# Binding a helical face of a TerB family protein

The target is a TerB family tellurite resistance protein from the Bacteroidota/Chlorobiota group. Its site is a helical face with a nonpolar middle, charged edges and an adjoining loop.

Target sequence: MEMNLIDRSNYFRGLLLLTAKDKNISEPEKYLLIQKGRDLGFAKDFCEKALTELPDNEYIIDLPPVFSNPNVAEDFINEGLRIAFSDKSLHLFELKWLIKTADKNNVERKWVMDKVVEFLEKENKKSEVSHQQLVA

Starting sequence of the 68-residue minibinder: MSEDEEIIKFLIRAALRVALKEKKENGLDDEGFILVVKKTALKIKKADEEDPEILEELIKEVIKYRKQ

Computed backbone of the complex, before any changes:
């Protein structure tokens, strides 16, 4: 799926905003964000500078990104969920913000629910293996 | 915090779907089903830290509805 420049910029900025809310950006998360920014077509130094400025940017607007079509927004929400679950935790404010993003982009909440269920199943599968060993 | 409550209810509905799928696949009894719902909902750590009483109330409400 090809994104125009405005969509790519909003996409990357949206992922930075998502990770900025907890202020604890792990090294794996930094790596994922830089790789995603490069995949979106941004130069490495731009991505690194944006990450460095993230904790100190008091002007970060908490508005959800708006994309040119719902398919871009769906891809964004899926990627945001993947990053949020990368450290084995989803924060309530992250979920709230992604649901607002869906609303602003005409993505149905049912679609978001389906994706959240998918990620929670993956998380439970990891824990369930440990519990099955204890029960069995 | 009515906005947070709405998002917590969204989470609990998602946890219910996870538990129902596991019940169908693995044959959970009532106790196992409730355990899966609770464990799934607790994946959202910040909700517990800010207002654990609301999360517990909503989980109890979901469990009560299931018995109907």
């Amino acid at each position: 799926m090809e994104m125009n420049l405005i969509d790519r910029s909003n996409y990357f900025r949206g992922l930075l905003l998502l990770t900025a809310k907890d202020k604890n950006i792990s090294e794996p998360e930094k790596y994922l964000l830089i790789q995603k920014g490069r995949d979106l077509g941004f130069a490495k130094d731009f991505c690194e500078k944006a990450l460095t400025e993230l904790p100190d940017n008091e002007y970060i607007i908490d508005l959800p990104p708006v994309f040119s079509n719902p398919n871009v927004a769906e891809d964004f929400i899926n990627e945001g969920l993947r990053i949020a679950f990368s450290d084995k935790s989803l924060h309530l404010f992250e979920l709230k913000w992604l649901i607002k993003t869906a609303d602003k982009n005409n993505v149905e909440r049912k679609w978001v629910m389906d994706k959240v269920v998918e990620f929670l199943e993956k998380e439970n599968k990891k824990s369930e293996v440990s519990h099955q060993q204890l029960v069995a | 915090m009515s906005e947070d409550e709405e998002i917590i209810k969204f989470l609990i509905r998602a946890a219910l779907r996870v538990a129902l799928k596991e019940k169908k696949e693995n044959g959970l009894d009532d106790e196992g089903f409730i355990l899966v719902v609770k464990k799934t909902a607790l994946k959202i750590k910040k909700a517990d830290e800010e207002d654990p009483e609301i999360l517990e109330e909503l989980i109890k409400e979901v469990i009560k509805y299931r018995k109907q």

Residues named with numbers above 80 are the target's; the rest are the binder's. All structures and effects here are computed predictions, not measurements. Each design is compared with the working design, the best so far.

## The helical face

We begin with tyrosine in place of both Arg13, which grazes the target's Met113, and Lys39, which has no steady contact. Predicted binding strength shrinks sharply. No reliable bound structure emerges, and the sparse original contacts explain little.

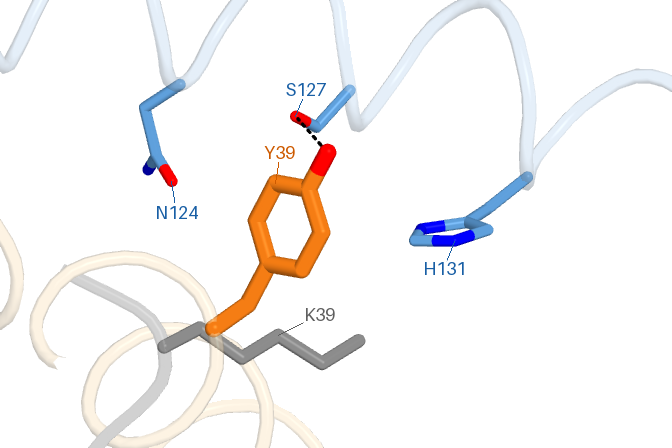
Tyrosine replaces Lys39 near Asn124, Ser127 and His131, with the old side chain gray, the new one orange and target residues blue. These views use one predicted model apiece and draw its polar contacts as dashes; the text counts only contacts that most of the models share.

Next comes lysine alone in place of Arg13, beside Met113. The predicted outcome for target engagement is no real change. Lysine also just grazes the methionine, so one long cation seems to serve as well as another.

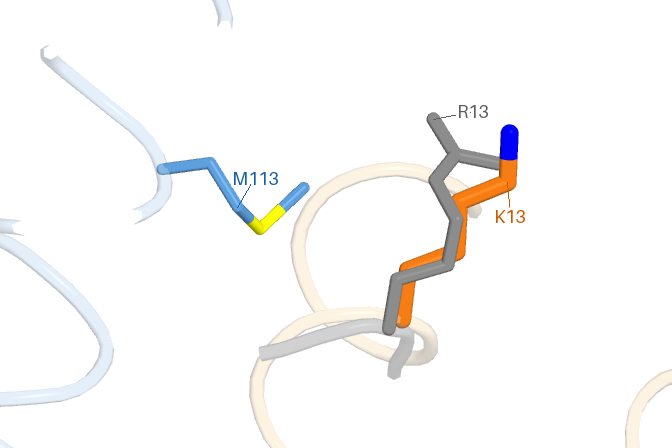
Lysine replaces Arg13 near the target's Met113.

Now take glutamate in place of Val18, which rests on the target's Val117 and Glu121, and glutamine in place of Ala47, which has no steady contact. The modelled hold is far looser, with no dependable pose. A carboxylate beside Glu121 could be repelled, though either swap may be responsible.

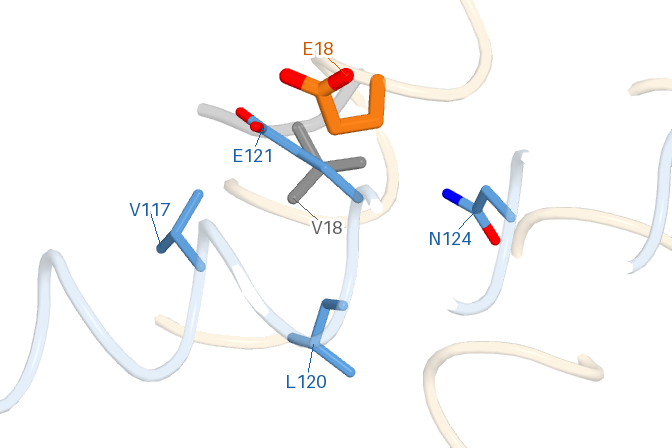
Glutamate replaces Val18 near Val117, Leu120 and Glu121.

Another design has aspartate in place of Ile7 and isoleucine in place of Phe10. Ile7 lies against the target's Leu92, Leu95 and Lys96, and Phe10 against Leu95, Ile99, Val112 and Met113. The prediction flags this pair as probably much looser. No convincing complex forms, plausibly because charge enters a greasy patch just as a broad ring leaves it.

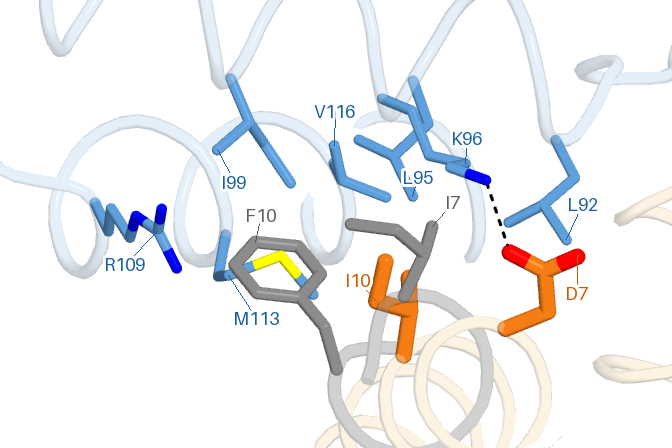
Aspartate replaces Ile7 and isoleucine replaces Phe10 near Leu92, Leu95, Ile99 and Met113.

Consider glutamine in place of Thr40, which touches the target's Leu120 and hydrogen-bonds to Asn124. This variant is expected to bind worse. Glutamine keeps the hydrogen bond but loses the leucine contact, suggesting that compact threonine does both jobs more easily.

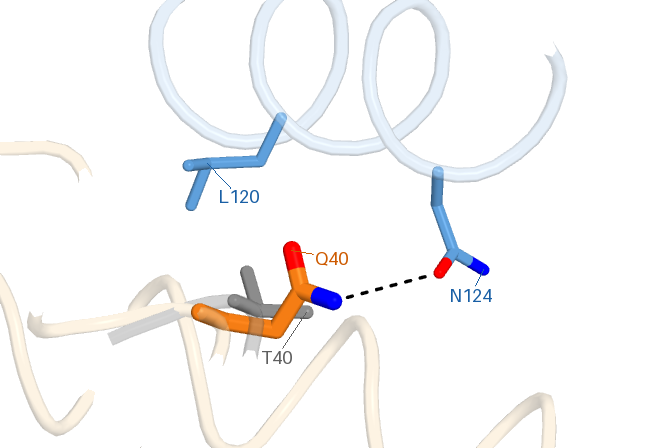
Glutamine replaces Thr40 near Leu120 and Asn124.

Now put phenylalanine in place of Ile8, which contacts the target's Leu92, and aspartate in place of Ala14, which brushes Met113, Val116, Val117 and Leu120. The pair is predicted to weaken binding greatly. The model cannot place the binder reliably. Burying aspartate among nonpolar groups is a likely cost, although the larger ring may contribute.

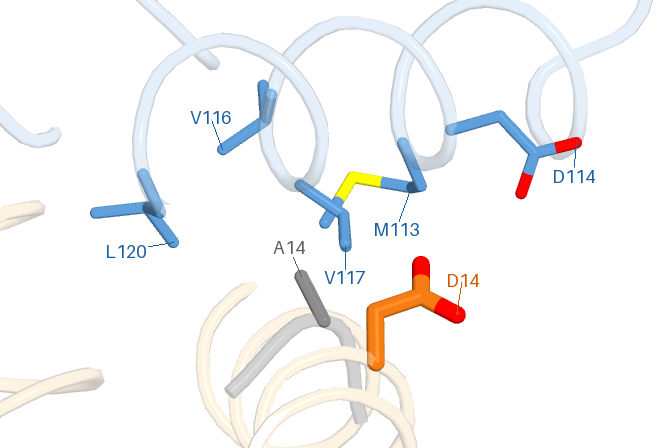
Aspartate replaces Ala14 near Met113, Val116, Val117 and Leu120.

## The loop and its surroundings

With histidine in place of Lys43, we alter a residue that lies along the target's Leu120 and Glu123 and hydrogen-bonds to Ser127. Predicted binding strength persists. Histidine keeps Glu123 and bonds to Asn124 and the Lys88 backbone, while its own backbone pairs with Leu90. The binder's Ile44 loses its contacts with Leu90 and Leu92, so gains and losses may cancel.

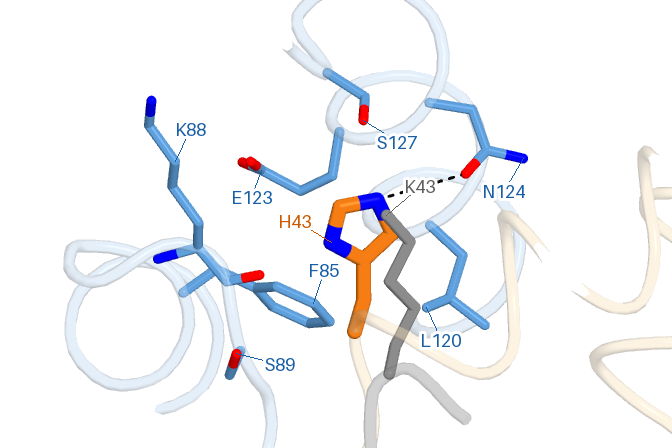
Histidine replaces Lys43 near Lys88, Leu120, Glu123 and Asn124.

Next is tyrosine in place of Ile7, the neighbor of Leu92, Leu95 and Lys96. Computed engagement is essentially unchanged. The ring keeps Lys96 and trades both leucines for Ile99, apparently an even exchange.

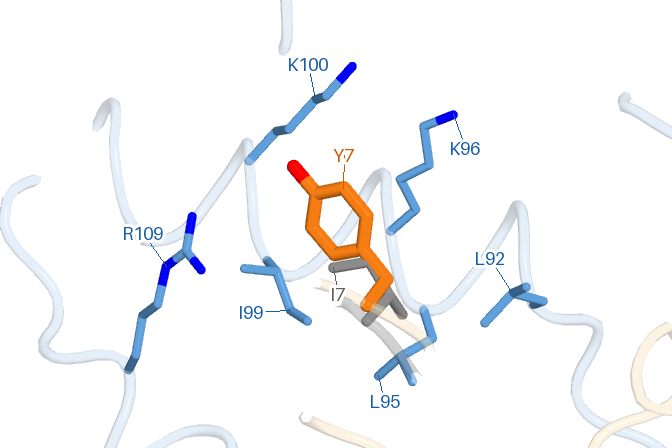
Tyrosine replaces Ile7 near Leu92, Leu95, Lys96 and Ile99.

One design combines arginine in place of Val18, against Val117 and Glu121, with asparagine in place of Lys45, which skims the target's Leu90. The predicted hold is far looser, and no trustworthy pose remains. Arginine, like glutamate, may suit the nonpolar Val117 poorly, but neither charge is tested alone.

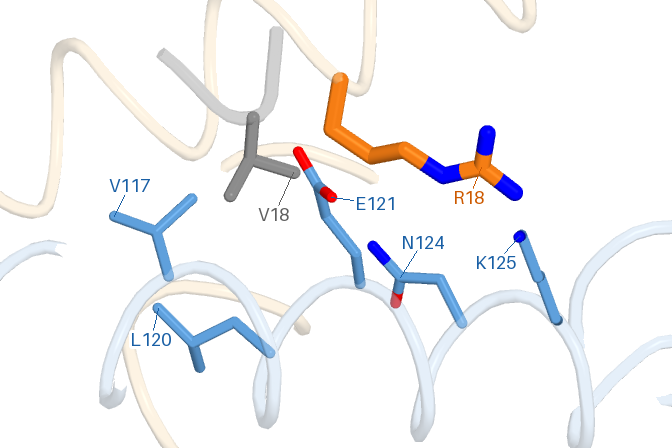
Arginine replaces Val18 near Val117, Leu120 and Glu121.

Try leucine in place of Ile7, again facing Leu92, Leu95 and Lys96. The model flags it as probably looser. Leucine touches the same three residues, but the binder's Ile44 loses Leu92. Different branching may disturb nearby packing, although the contacts give only a partial explanation.

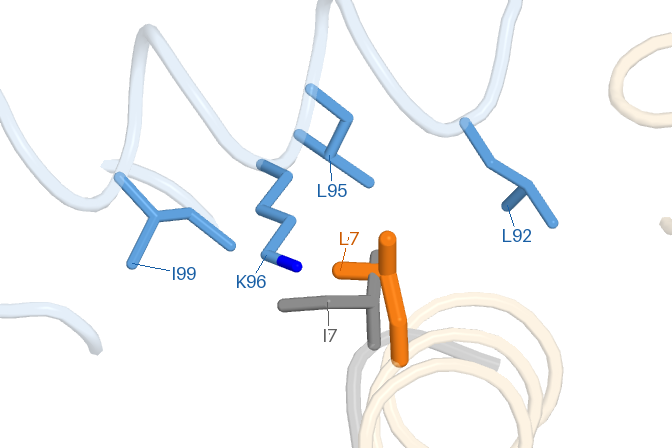
Leucine replaces Ile7 near Leu92, Leu95 and Lys96.

Then comes isoleucine in place of Lys46, a loop residue in light contact with the target's His91 and Leu92. This variant is expected to bind better, and it becomes the working design. Isoleucine only brushes Leu92, while the binder's Ile7 gains Ile99. A nonpolar neighbor may help this patch settle, though the direct contact is too slight to explain much.

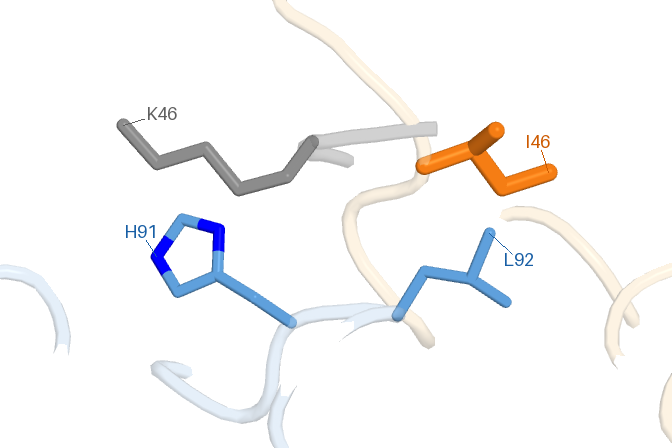
Isoleucine replaces Lys46 near His91 and Leu92.

To this we add isoleucine in place of Ala15, which grazes Leu120, and arginine in place of Lys45. That lysine now rests on His91 and makes backbone hydrogen bonds with Leu90 and Leu92. The pair is predicted to strengthen binding, and both swaps join the working design. Arginine keeps those contacts and adds a hydrogen bond to His91. Ile15 has no steady target contact, but the binder's Val18 gains Leu120. Either the new bond or altered helix packing could account for the gain.

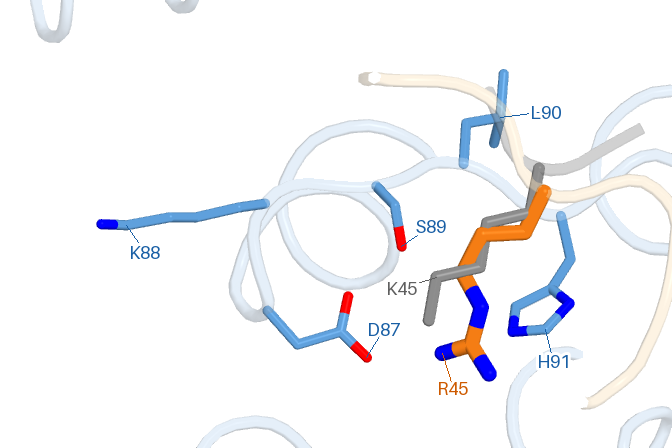
Arginine replaces Lys45 near Ser89, Leu90 and His91.

## The acidic edge

Take phenylalanine in place of Arg13, which grazes Met113, and leucine in place of Arg17, which touches Val117 and forms a salt bridge with the target's Asp114. Modelled binding strength holds steady. Both new side chains contact Met113, and leucine keeps Val117, so nonpolar packing may offset the lost bridge.

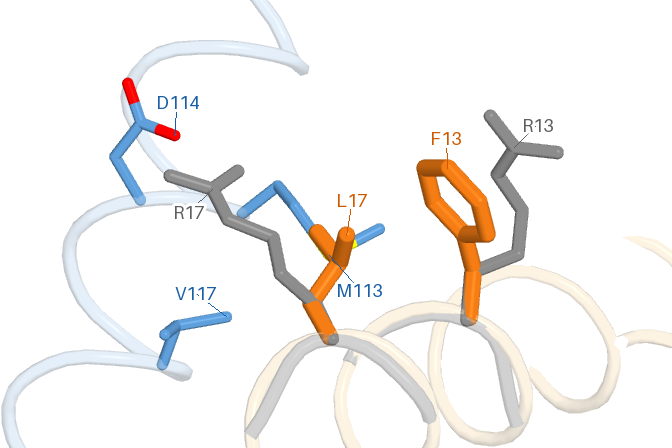
Phenylalanine replaces Arg13 and leucine replaces Arg17 near Met113, Asp114 and Val117.

Next is threonine in place of Val18, now touching Val117, Leu120 and Glu121. The predicted outcome for engagement is no appreciable change. Threonine loses only Val117, and the binder's Glu22 gains a hydrogen bond to Asn124. Being uncharged and shaped like valine probably helps it fit.

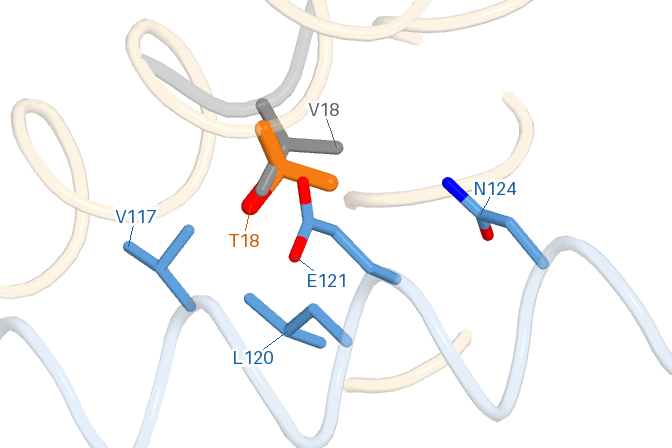
Threonine replaces Val18 near Val117, Leu120 and Glu121.

Now put lysine in place of Asn26, which has no steady target contact. The computed hold stays about as it is. Lysine forms a salt bridge with the target's Glu128, but such peripheral pairs often yield little because water competes for both charges.

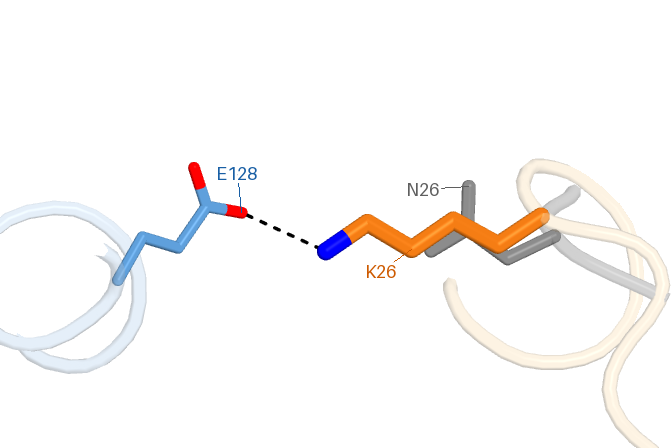
Lysine replaces Asn26 near the target's Glu128.

Consider tyrosine in place of Glu22, which sits near the like-charged Glu128, together with lysine in place of Thr40, the partner of Leu120 and Asn124. The prediction marks this design as probably much looser. Tyrosine leans on Asn124, while lysine bonds to Asn124 and the Leu120 backbone. The binder shifts: Glu3 and Glu6 lose salt bridges to the target's Lys100 and Arg109, and Phe10 loses Leu95. As with glutamine, a longer residue at position 40 may fit poorly, though tyrosine could share the blame.

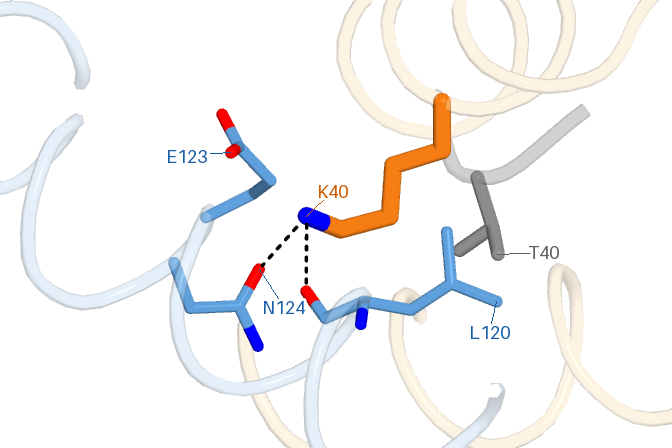
Lysine replaces Thr40 near Leu120, Glu123 and Asn124.

## What the target wants

The best design overall has isoleucine in place of Ala15 and Lys46, and arginine in place of Lys45. It is predicted to bind better than the start, with a confidently modelled interface.

Final sequence: MSEDEEIIKFLIRAILRVALKEKKENGLDDEGFILVVKKTALKIRIADEEDPEILEELIKEVIKYRKQ

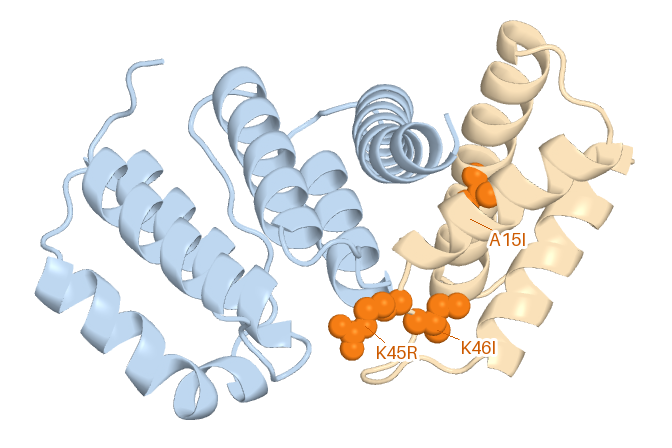
The whole final complex shows the target pale blue, the binder pale orange and the changed side chains as orange spheres.

The predictions favor a nonpolar core, with the binder's Ile7, Phe10 and Leu11 covering the patch around the target's Leu95, and Val18 on Val117 and Leu120. Position 7 accepts tyrosine but fares worse with leucine. Compact, uncharged residues suit positions 18 and 40, where Thr40 combines packing with a hydrogen bond.

At the target's loop, they favor backbone pairing with Leu90 and Leu92, plus nonpolar Ile46. Arg45 reaches His91, though its benefit is seen only together with Ile15.

Around the edges, the binder's Glu3, Asp4 and Glu6 meet the target's Lys100, Lys96 and Arg109, while Arg17 and Lys21 meet Asp114 and Glu121. The bridge at position 17 appears replaceable by packing, and an extra one to Glu128 brings no predicted gain.

The predictions argue against long side chains at position 40. They also discourage charge at positions 7, 14 and 18, although that evidence comes entirely from paired swaps.